The target is a recombinase family protein from Bacteroidota.

Target sequence: MKIGYARVSTQDQNLELQIEALMKFGCEEIFKEKKSAVKERPELEKMLMHLRSGDVVVVWKLDRLGRSLKHLIDLVTGFREKNVEFVSLNDSIDTTTIQGRLSF

Starting binder: MSESEEERRRAEEMRELMEKIEELIKEAKELGMSPWFILILEIMYKYAERMMEGEDGDEDDEEDEEDLIKEFKEVIEEFKKKIEREAQ

Predicted complex (target, then binder):
Amino acid sequence: MKIGYARVSTQDQNLELQIEALMKFGCEEIFKEKKSAVKERPELEKMLMHLRSGDVVVVWKLDRLGRSLKHLIDLVTGFREKNVEFVSLNDSIDTTTIQGRLSF
Amino acid sequence: MSESEEERRRAEEMRELMEKIEELIKEAKELGMSPWFILILEIMYKYAERMMEGEDGDEDDEEDEEDLIKEFKEVIEEFKKKIEREAQ
């Protein structure tokens, strides 16, 4: 299942663009997170609890997914351990395609 | 202004880190390390590239940029050690 994750500010018109891109890519479920002064990410945690082998996590940009570089690496490493693929639309990262796999 | 010089210094330092990441990618590929290991290095490179562009309209984290550079150095060192271990 393709699962989208979007994180935006409260007045960010980019939220609509992110959601449209995720839906156009085929995401069947989209977790939406609001940027706030509190650095908690309850929707990201809910999404992670949803993940199953064969799922594809889709984000708009890499910096939307993690809180820090180390956190992002931990998340992607966890995806590998769960046999979850990862796609970042605006960064042209896609672990499901031959091109994404050949670029390594 | 001194802040402008600091930003230029950080950008140059990040560019040096990106060059180190490129070297690690080349080395990991020669050793035949896993595609996921190489993918993580490529993700690091693209993340650094995005930070140098500064194009998200998000200006809230000057301290995060210095913390980010420190984070990159730590992670690059960890990956370098993993590559050295594989080379044995």
């Amino acid at each position: 299942m393709k699962i989208g994750y979007a994180r935006v500010s409260t007045q960010d018109q980019n939220l609509e663009l992110q959601i449209e891109a995720l839906m156009k890519f085929g995401c069947e479920e989209i977790f939406k997170e609001k940027k706030s002064a509190v650095k908690e990410r309850p929707e990201l945690e809910k999404m992670l609890m949803h993940l199953r082998s064969g799922d594809v996590v889709v984000v708009w940009k890499l910096d939307r997914l993690g809180r820090s570089l180390k956190h992002l690496i931990d998340l992607v490493t966890g995806f590998r351990e769960k046999n979850v693929e990862f796609v970042s639309l605006n960064d042209s990262i896609d672990t499901t395609t031959i091109q994404g796999r050949l670029s390594f | 202004m001194s802040e402008s010089e600091e930003e230029r210094r950080r950008a140059e330092e990040m560019r040096e880190l990106m060059e180190k990441i490129e070297e690690l990618i080349k080395e990991a590929k020669e050793l035949g390390m896993s595609p996921w290991f190489i993918l993580i290095l490529e993700i690091m490179y693209k993340y650094a590239e995005r930070m140098m562009e500064g194009e998200d309209g998000d200006e809230d984290d000057e301290e995060d940029e210095e913390d980010l550079i420190k984070e990159f150095k730590e992670v690059i060192e960890e990956f370098k050690k993993k590559i050295e271990r594989e080379a044995q």

All structures and binding effects here are model predictions, so experiments might show something different.

## Design 1

When Lys29→Arg/Lys46→Tyr/Arg50→Phe/Asp60→Glu was introduced, the predicted complex was weaker. In helix 2, Arg50 had formed a salt bridge with target Asp91 and a hydrogen bond to the backbone of target Asn90. Phe could form neither and leaned on target Lys61. Tyr46 kept target Ile93 but lost target Leu62, Arg29 sat near the like-charged target Arg101, and position 60 remained unengaged. Any of these changes could have contributed, and the starting binder remained the template.

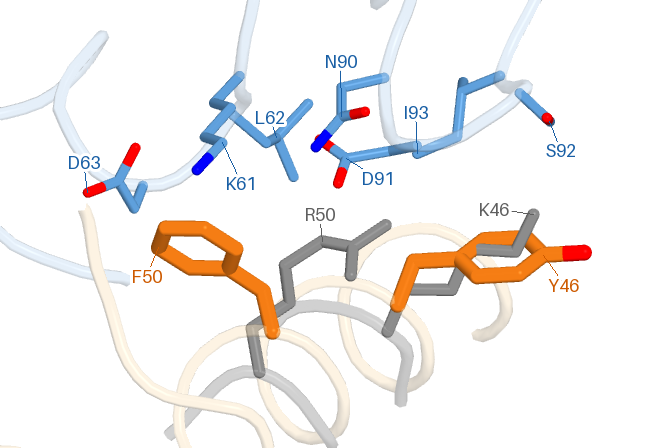
Arg50→Phe and Lys46→Tyr near target Lys61, Asp91 and Ile93, with old side chains gray, new ones orange and target residues blue. The close-ups each come from a single predicted structure, whose polar contacts are dashed; the discussion ignores those that don't recur across predictions.

## Design 2

The binder with Arg50→Phe/Glu71→Asp was predicted to bind about as avidly as the template. Phe50 again gave up target Asp91, this time resting against target Asp63. In helix 3, the shorter Asp71 traded hydrogen bonds with target Ser68, Leu69 and Lys70 for a salt bridge to that lysine. Either Arg50's bridge was dispensable or the new contacts offset its loss. Neither mutation was kept.

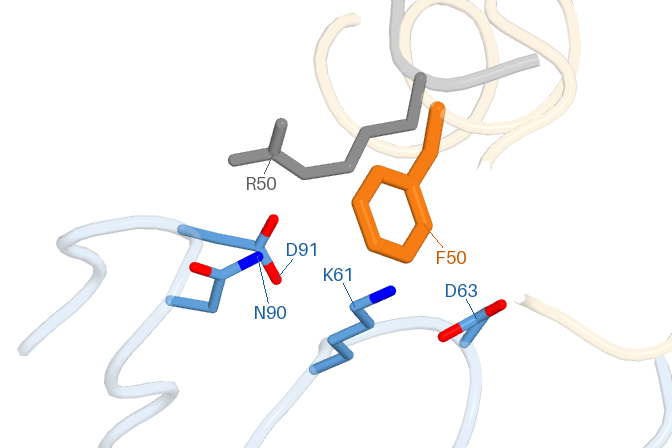
Arg50→Phe beside target Asp63, Asn90 and Asp91.

## Design 3

For Trp36→Phe/Asp64→Thr, the computed call was that binding went up. Trp36, in helix 2, had lain against target Val76 and Arg80, whereas Phe reached target Thr77, Arg80 and Phe104. Loop position 64 made no steady contact before or after. The smaller ring may have fitted this patch better, though the mutations were not tested separately. This design became the template.

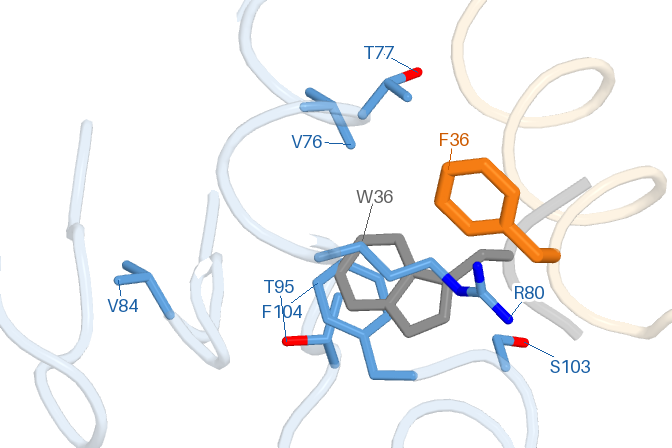
Trp36→Phe among target Val76, Thr77, Arg80 and Phe104.

## Design 4

With Leu39→His/Lys46→Glu in helix 2, predicted binding went down sharply. Leu39 had touched target Phe104, while the more polar His turned to target Thr95 and Ile98, and binder Phe36 lost that phenylalanine too. Lys46 had lain along target Ile93, but Glu put a negative charge near target Asp91. Repulsion and poorer hydrophobic packing plausibly added up, and the design was dropped.

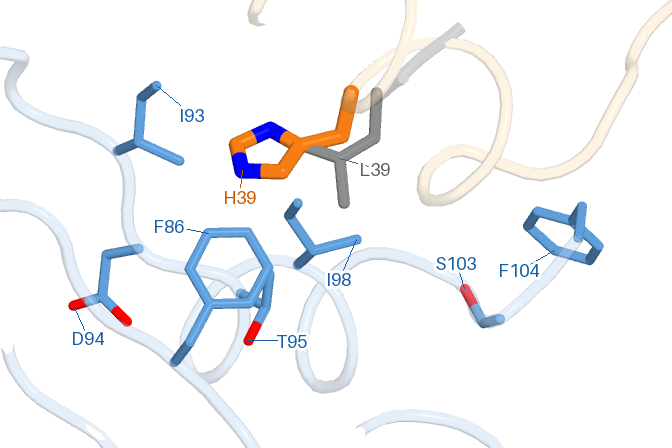
Leu39→His near target Thr95, Ile98 and Phe104.

## Design 5

Tyr47→Phe/Asp58→Gly/Glu71→Asp/Phe72→Gln had a predicted outcome of essentially unchanged affinity. Phe47, in helix 2, still met target Asp63, Leu69 and Leu72, suggesting that the ring mattered more than the hydroxyl. Gly58 lost the loop's salt bridges to target Lys35 and Arg64. Asp71 kept a hydrogen bond to the backbone of target Leu69, and Gln72 touched that leucine as Phe had. The template stayed.

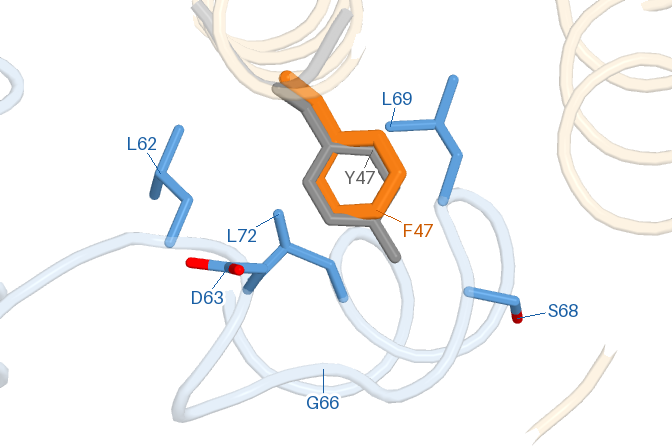
Tyr47→Phe among target Leu62, Asp63, Leu69 and Leu72.

## Design 6

Once Phe36→Gln/Met51→Lys/Asp58→Glu/Glu71→Ile was introduced, the modelled complex was weaker. Gln36 retained only target Arg80 from the ring's patch. Lys51 lost methionine's contact with target Asp63, Glu58 lost the salt bridges, and Ile71 had no polar group to hydrogen-bond with target Ser68 or the adjoining backbone. With so much removed, no single cause stood out. Nothing was carried forward.

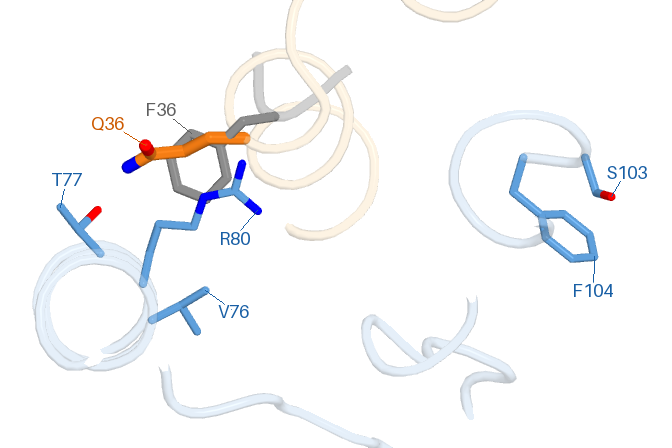
Phe36→Gln near target Thr77, Arg80 and Phe104.

## Design 7

The binder with Phe36→Ile/Asp58→Tyr was expected to bind less avidly than the template. Ile36 held target Arg80 and Phe104 but missed target Thr77, and Tyr58 exchanged its salt bridges for a graze of target Asp12. Since Design 5 had tolerated losing those bridges, I suspect the branched Ile replaced a flat ring poorly, although the bulky Tyr could also have hurt. The template was retained.

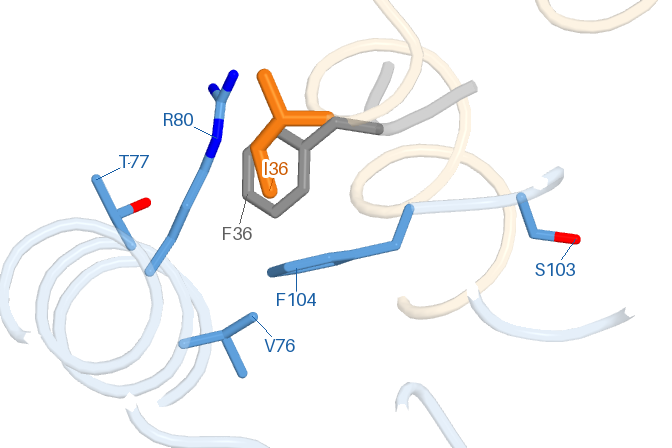
Phe36→Ile near target Thr77, Arg80 and Phe104.

## Design 8

The call for Tyr47→Phe/Met51→Phe was that predicted binding stayed flat. Phe47 preserved tyrosine's contacts and added target Ser68, again suggesting that the hydroxyl was optional. Phe51 lost methionine's contact with target Asp63 at no evident cost. Neither was adopted.

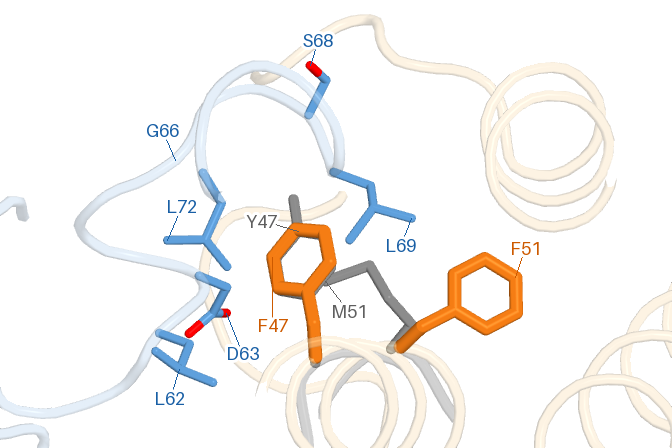
Tyr47→Phe and Met51→Phe around target Leu62, Asp63, Ser68 and Leu69.

## Design 9

If Phe36→Trp/Lys46→Asn/Glu55→Arg/Glu71→Gln was made, computed binding went down. Trp36 returned to target Val76 and reached target Thr95, leaving target Thr77 and Phe104. The short Asn46 only brushed target Ile93, Arg55 lost a faint contact with target Lys61, and Gln71 kept just the hydrogen bond to the backbone of target Lys70. This fitted a preference for Phe36 without proving it, and the template stood.

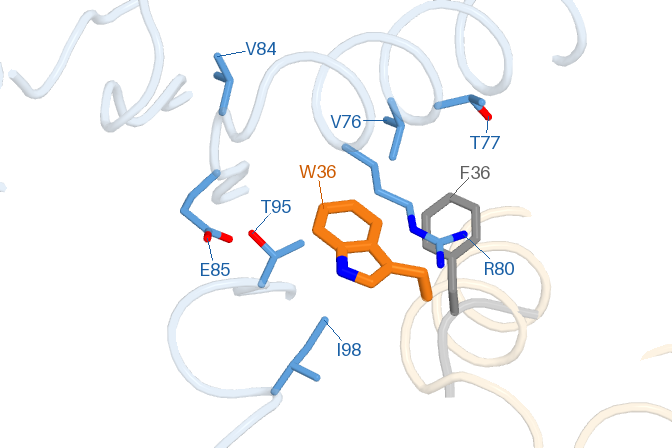
Phe36→Trp near target Val76, Thr77, Arg80 and Thr95.

## Design 10

For Arg50→Leu/Gly54→Lys/Glu71→Asp/Phe72→Ile, the predicted outcome was a gain of affinity. Leu50 abandoned target Asn90 and Asp91 to lie across target Lys61, Leu62 and Asp63. In the loop, Gly54 had offered no contact, but Lys formed a salt bridge with target Asp63, despite the nearby target Arg64. Asp71 paired with target Lys70, and Ile72 only skimmed target Leu69.

Asp71 had already appeared in designs that changed little, so the new contacts around target Asp63 were the likelier, unproven explanation. All four mutations entered the template.

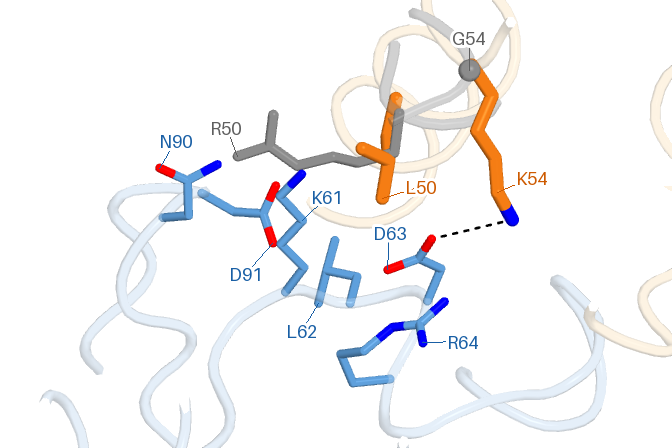
Arg50→Leu and Gly54→Lys around target Lys61, Leu62, Asp63 and Arg64.

## Design 11

When Pro35→Ala/Asp60→Glu was introduced, the predicted complex was about as tight as before. In helix 2, Pro35 had grazed target Arg101, Ser103 and Phe104, while Ala touched target Leu102. Either acid at position 60 made only glancing contact with target Lys35. Both sites seemed peripheral in this template, which was left unchanged.

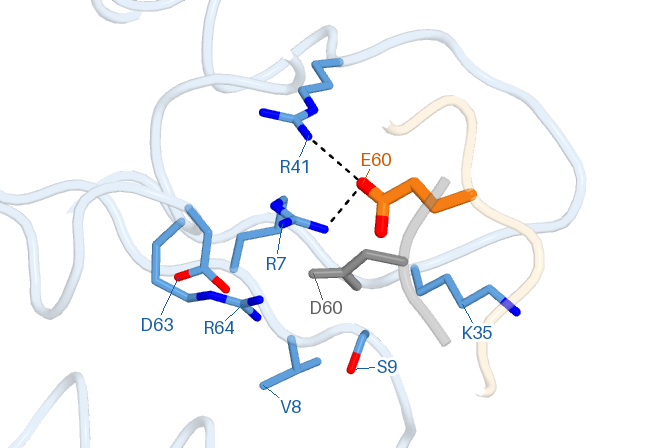
Asp60→Glu near target Ser9, Lys35 and Arg64.

## Design 12

The binder with Met44→Ile/Asp58→Gly/Asp60→Glu/Glu63→Leu was predicted to bind less avidly than the template. Ile44, in helix 2, kept target Leu69 and added target Ile73. Position 58 stayed unengaged, and Glu60 lost its light touch on target Lys35. Glu63 had hydrogen-bonded to the backbone of target Arg67 and Leu69, whereas Leu merely brushed the arginine. Binder Tyr47 also lost target Leu62 and Asp63, so disturbed loop and ring contacts may have outweighed the added packing. The design was set aside.

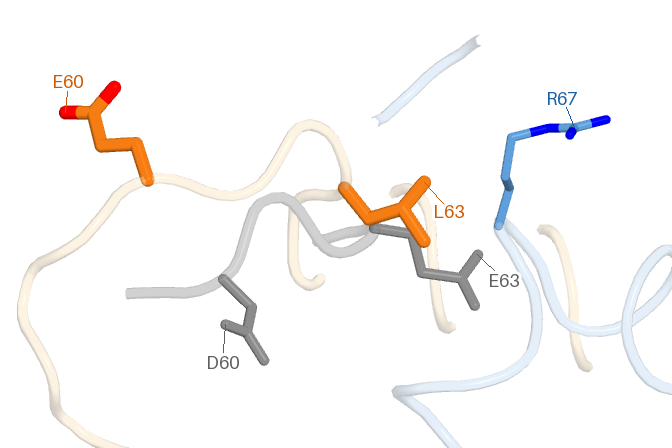
Asp60→Glu and Glu63→Leu with target Arg67, the old binder overlaid on the new pose.

## Design 13

For Ile40→Leu/Tyr47→Trp, the modelled call was that binding went up. Both sat in helix 2. Leu40 kept target Ile73 and added target Val76. Trp47 retained tyrosine's contacts with target Leu62, Asp63, Ser68, Leu69 and Leu72, and extended to target Gly66 and Arg67. Binder Glu59 and Asp60 also gained hydrogen bonds to target Ser9. The broader ring and the leucine probably covered the nonpolar surface more fully, though their shares were not separated. This became the template.

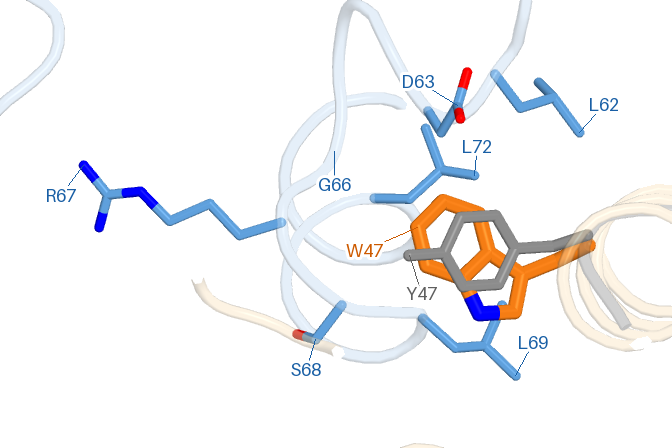
Tyr47→Trp among target Leu62, Gly66, Arg67, Leu69 and Leu72.

## Design 14

With Met44→Ala/Glu62→Asp, predicted binding stayed put. Even Ala44 still touched target Leu69, so a long side chain seemed unnecessary there. The shorter Asp62 lost the loop's contact with target Lys35, apparently cheaply. The template was kept.

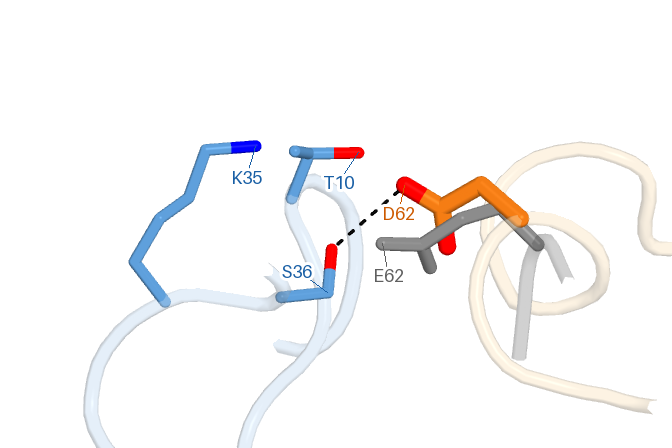
Glu62→Asp near target Thr10, Lys35 and Ser36.

## Design 15

Leu39→Phe/Leu40→Arg/Leu50→Phe/Lys54→Pro gave a predicted outcome of a large loss of affinity. The binder shifted on the target. Phe39 left target Thr95 for target Val76, Ile93, Ser103 and Phe104, and Phe50 added target Lys61. Arg40 brought a charge against target Ile73 and lost target Val76. Pro54 removed the salt bridge to target Asp63, and binder Trp47 lost target Gly66 and Arg67. The extra aromatic contacts apparently could not compensate, and the design was discarded.

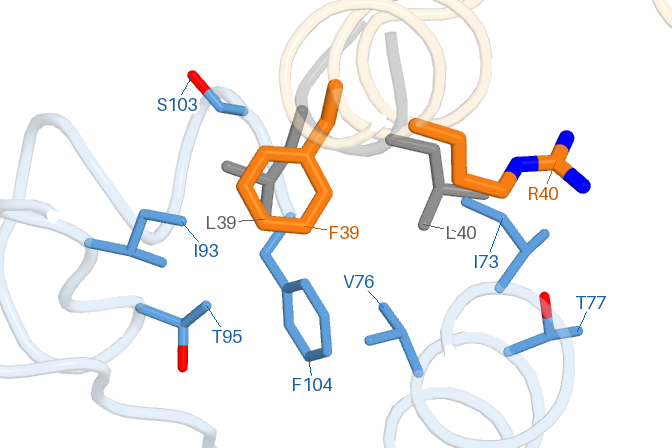
Leu39→Phe and Leu40→Arg near target Ile73, Val76, Ile93 and Phe104.

## Design 16

When Glu3→Leu/Glu63→Leu was introduced, the computed complex was essentially no different. Position 3, in helix 1, made no steady contact either way. Glu63 had only skimmed target Lys39 and Arg67, and Leu settled against target Ser68. Unlike in Design 12, it had no hydrogen bonds to lose, which may explain the tolerance. Neither mutation was kept.

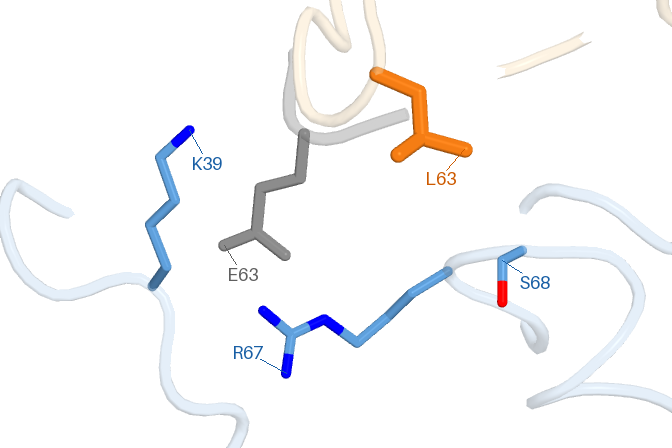
Glu63→Leu near target Lys39, Arg67 and Ser68.

## What the predictions favor

Design 13 was the best overall, with a confidently modelled interface and far stronger predicted binding than the start. It carried Trp36→Phe/Ile40→Leu/Tyr47→Trp/Arg50→Leu/Gly54→Lys/Asp64→Thr/Glu71→Asp/Phe72→Ile.

Final binder: MSESEEERRRAEEMRELMEKIEELIKEAKELGMSPFFILLLEIMYKWAELMMEKEDGDEDDEETEEDLIKDIKEVIEEFKKKIEREAQ

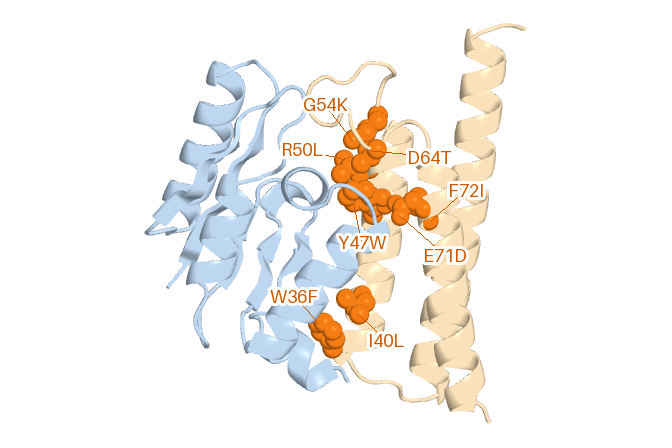
The final complex, with the target pale blue, the binder pale orange and side chains that differ from the start as orange spheres.

The predictions favored a largely hydrophobic face on helix 2. It had Phe36 against target Val76, Thr77 and Arg80, aliphatic residues at 39, 40 and 43 along target Leu72, Ile73, Val76, Ile93 and Thr95, and Leu50 beside target Asp63. A large aromatic, Trp47, spanned the surface from target Leu62 to Leu72.

Around that face, they favored matching polar groups: Lys54 for target Asp63, Asp60 for target Ser9 and Arg64, Glu78 for target Lys70, and an acid at 71 to accept hydrogen bonds from the backbone of target Leu69 and Lys70. Binder positions 35, 44 and 62 tolerated the smaller residues tried.

Most effects were inferred from combined mutations. Within that limit, the predictions argued against replacing Phe36, putting polar or charged residues at 39 or 40, placing an acid at 46 near target Asp91, and giving up Lys54's salt bridge.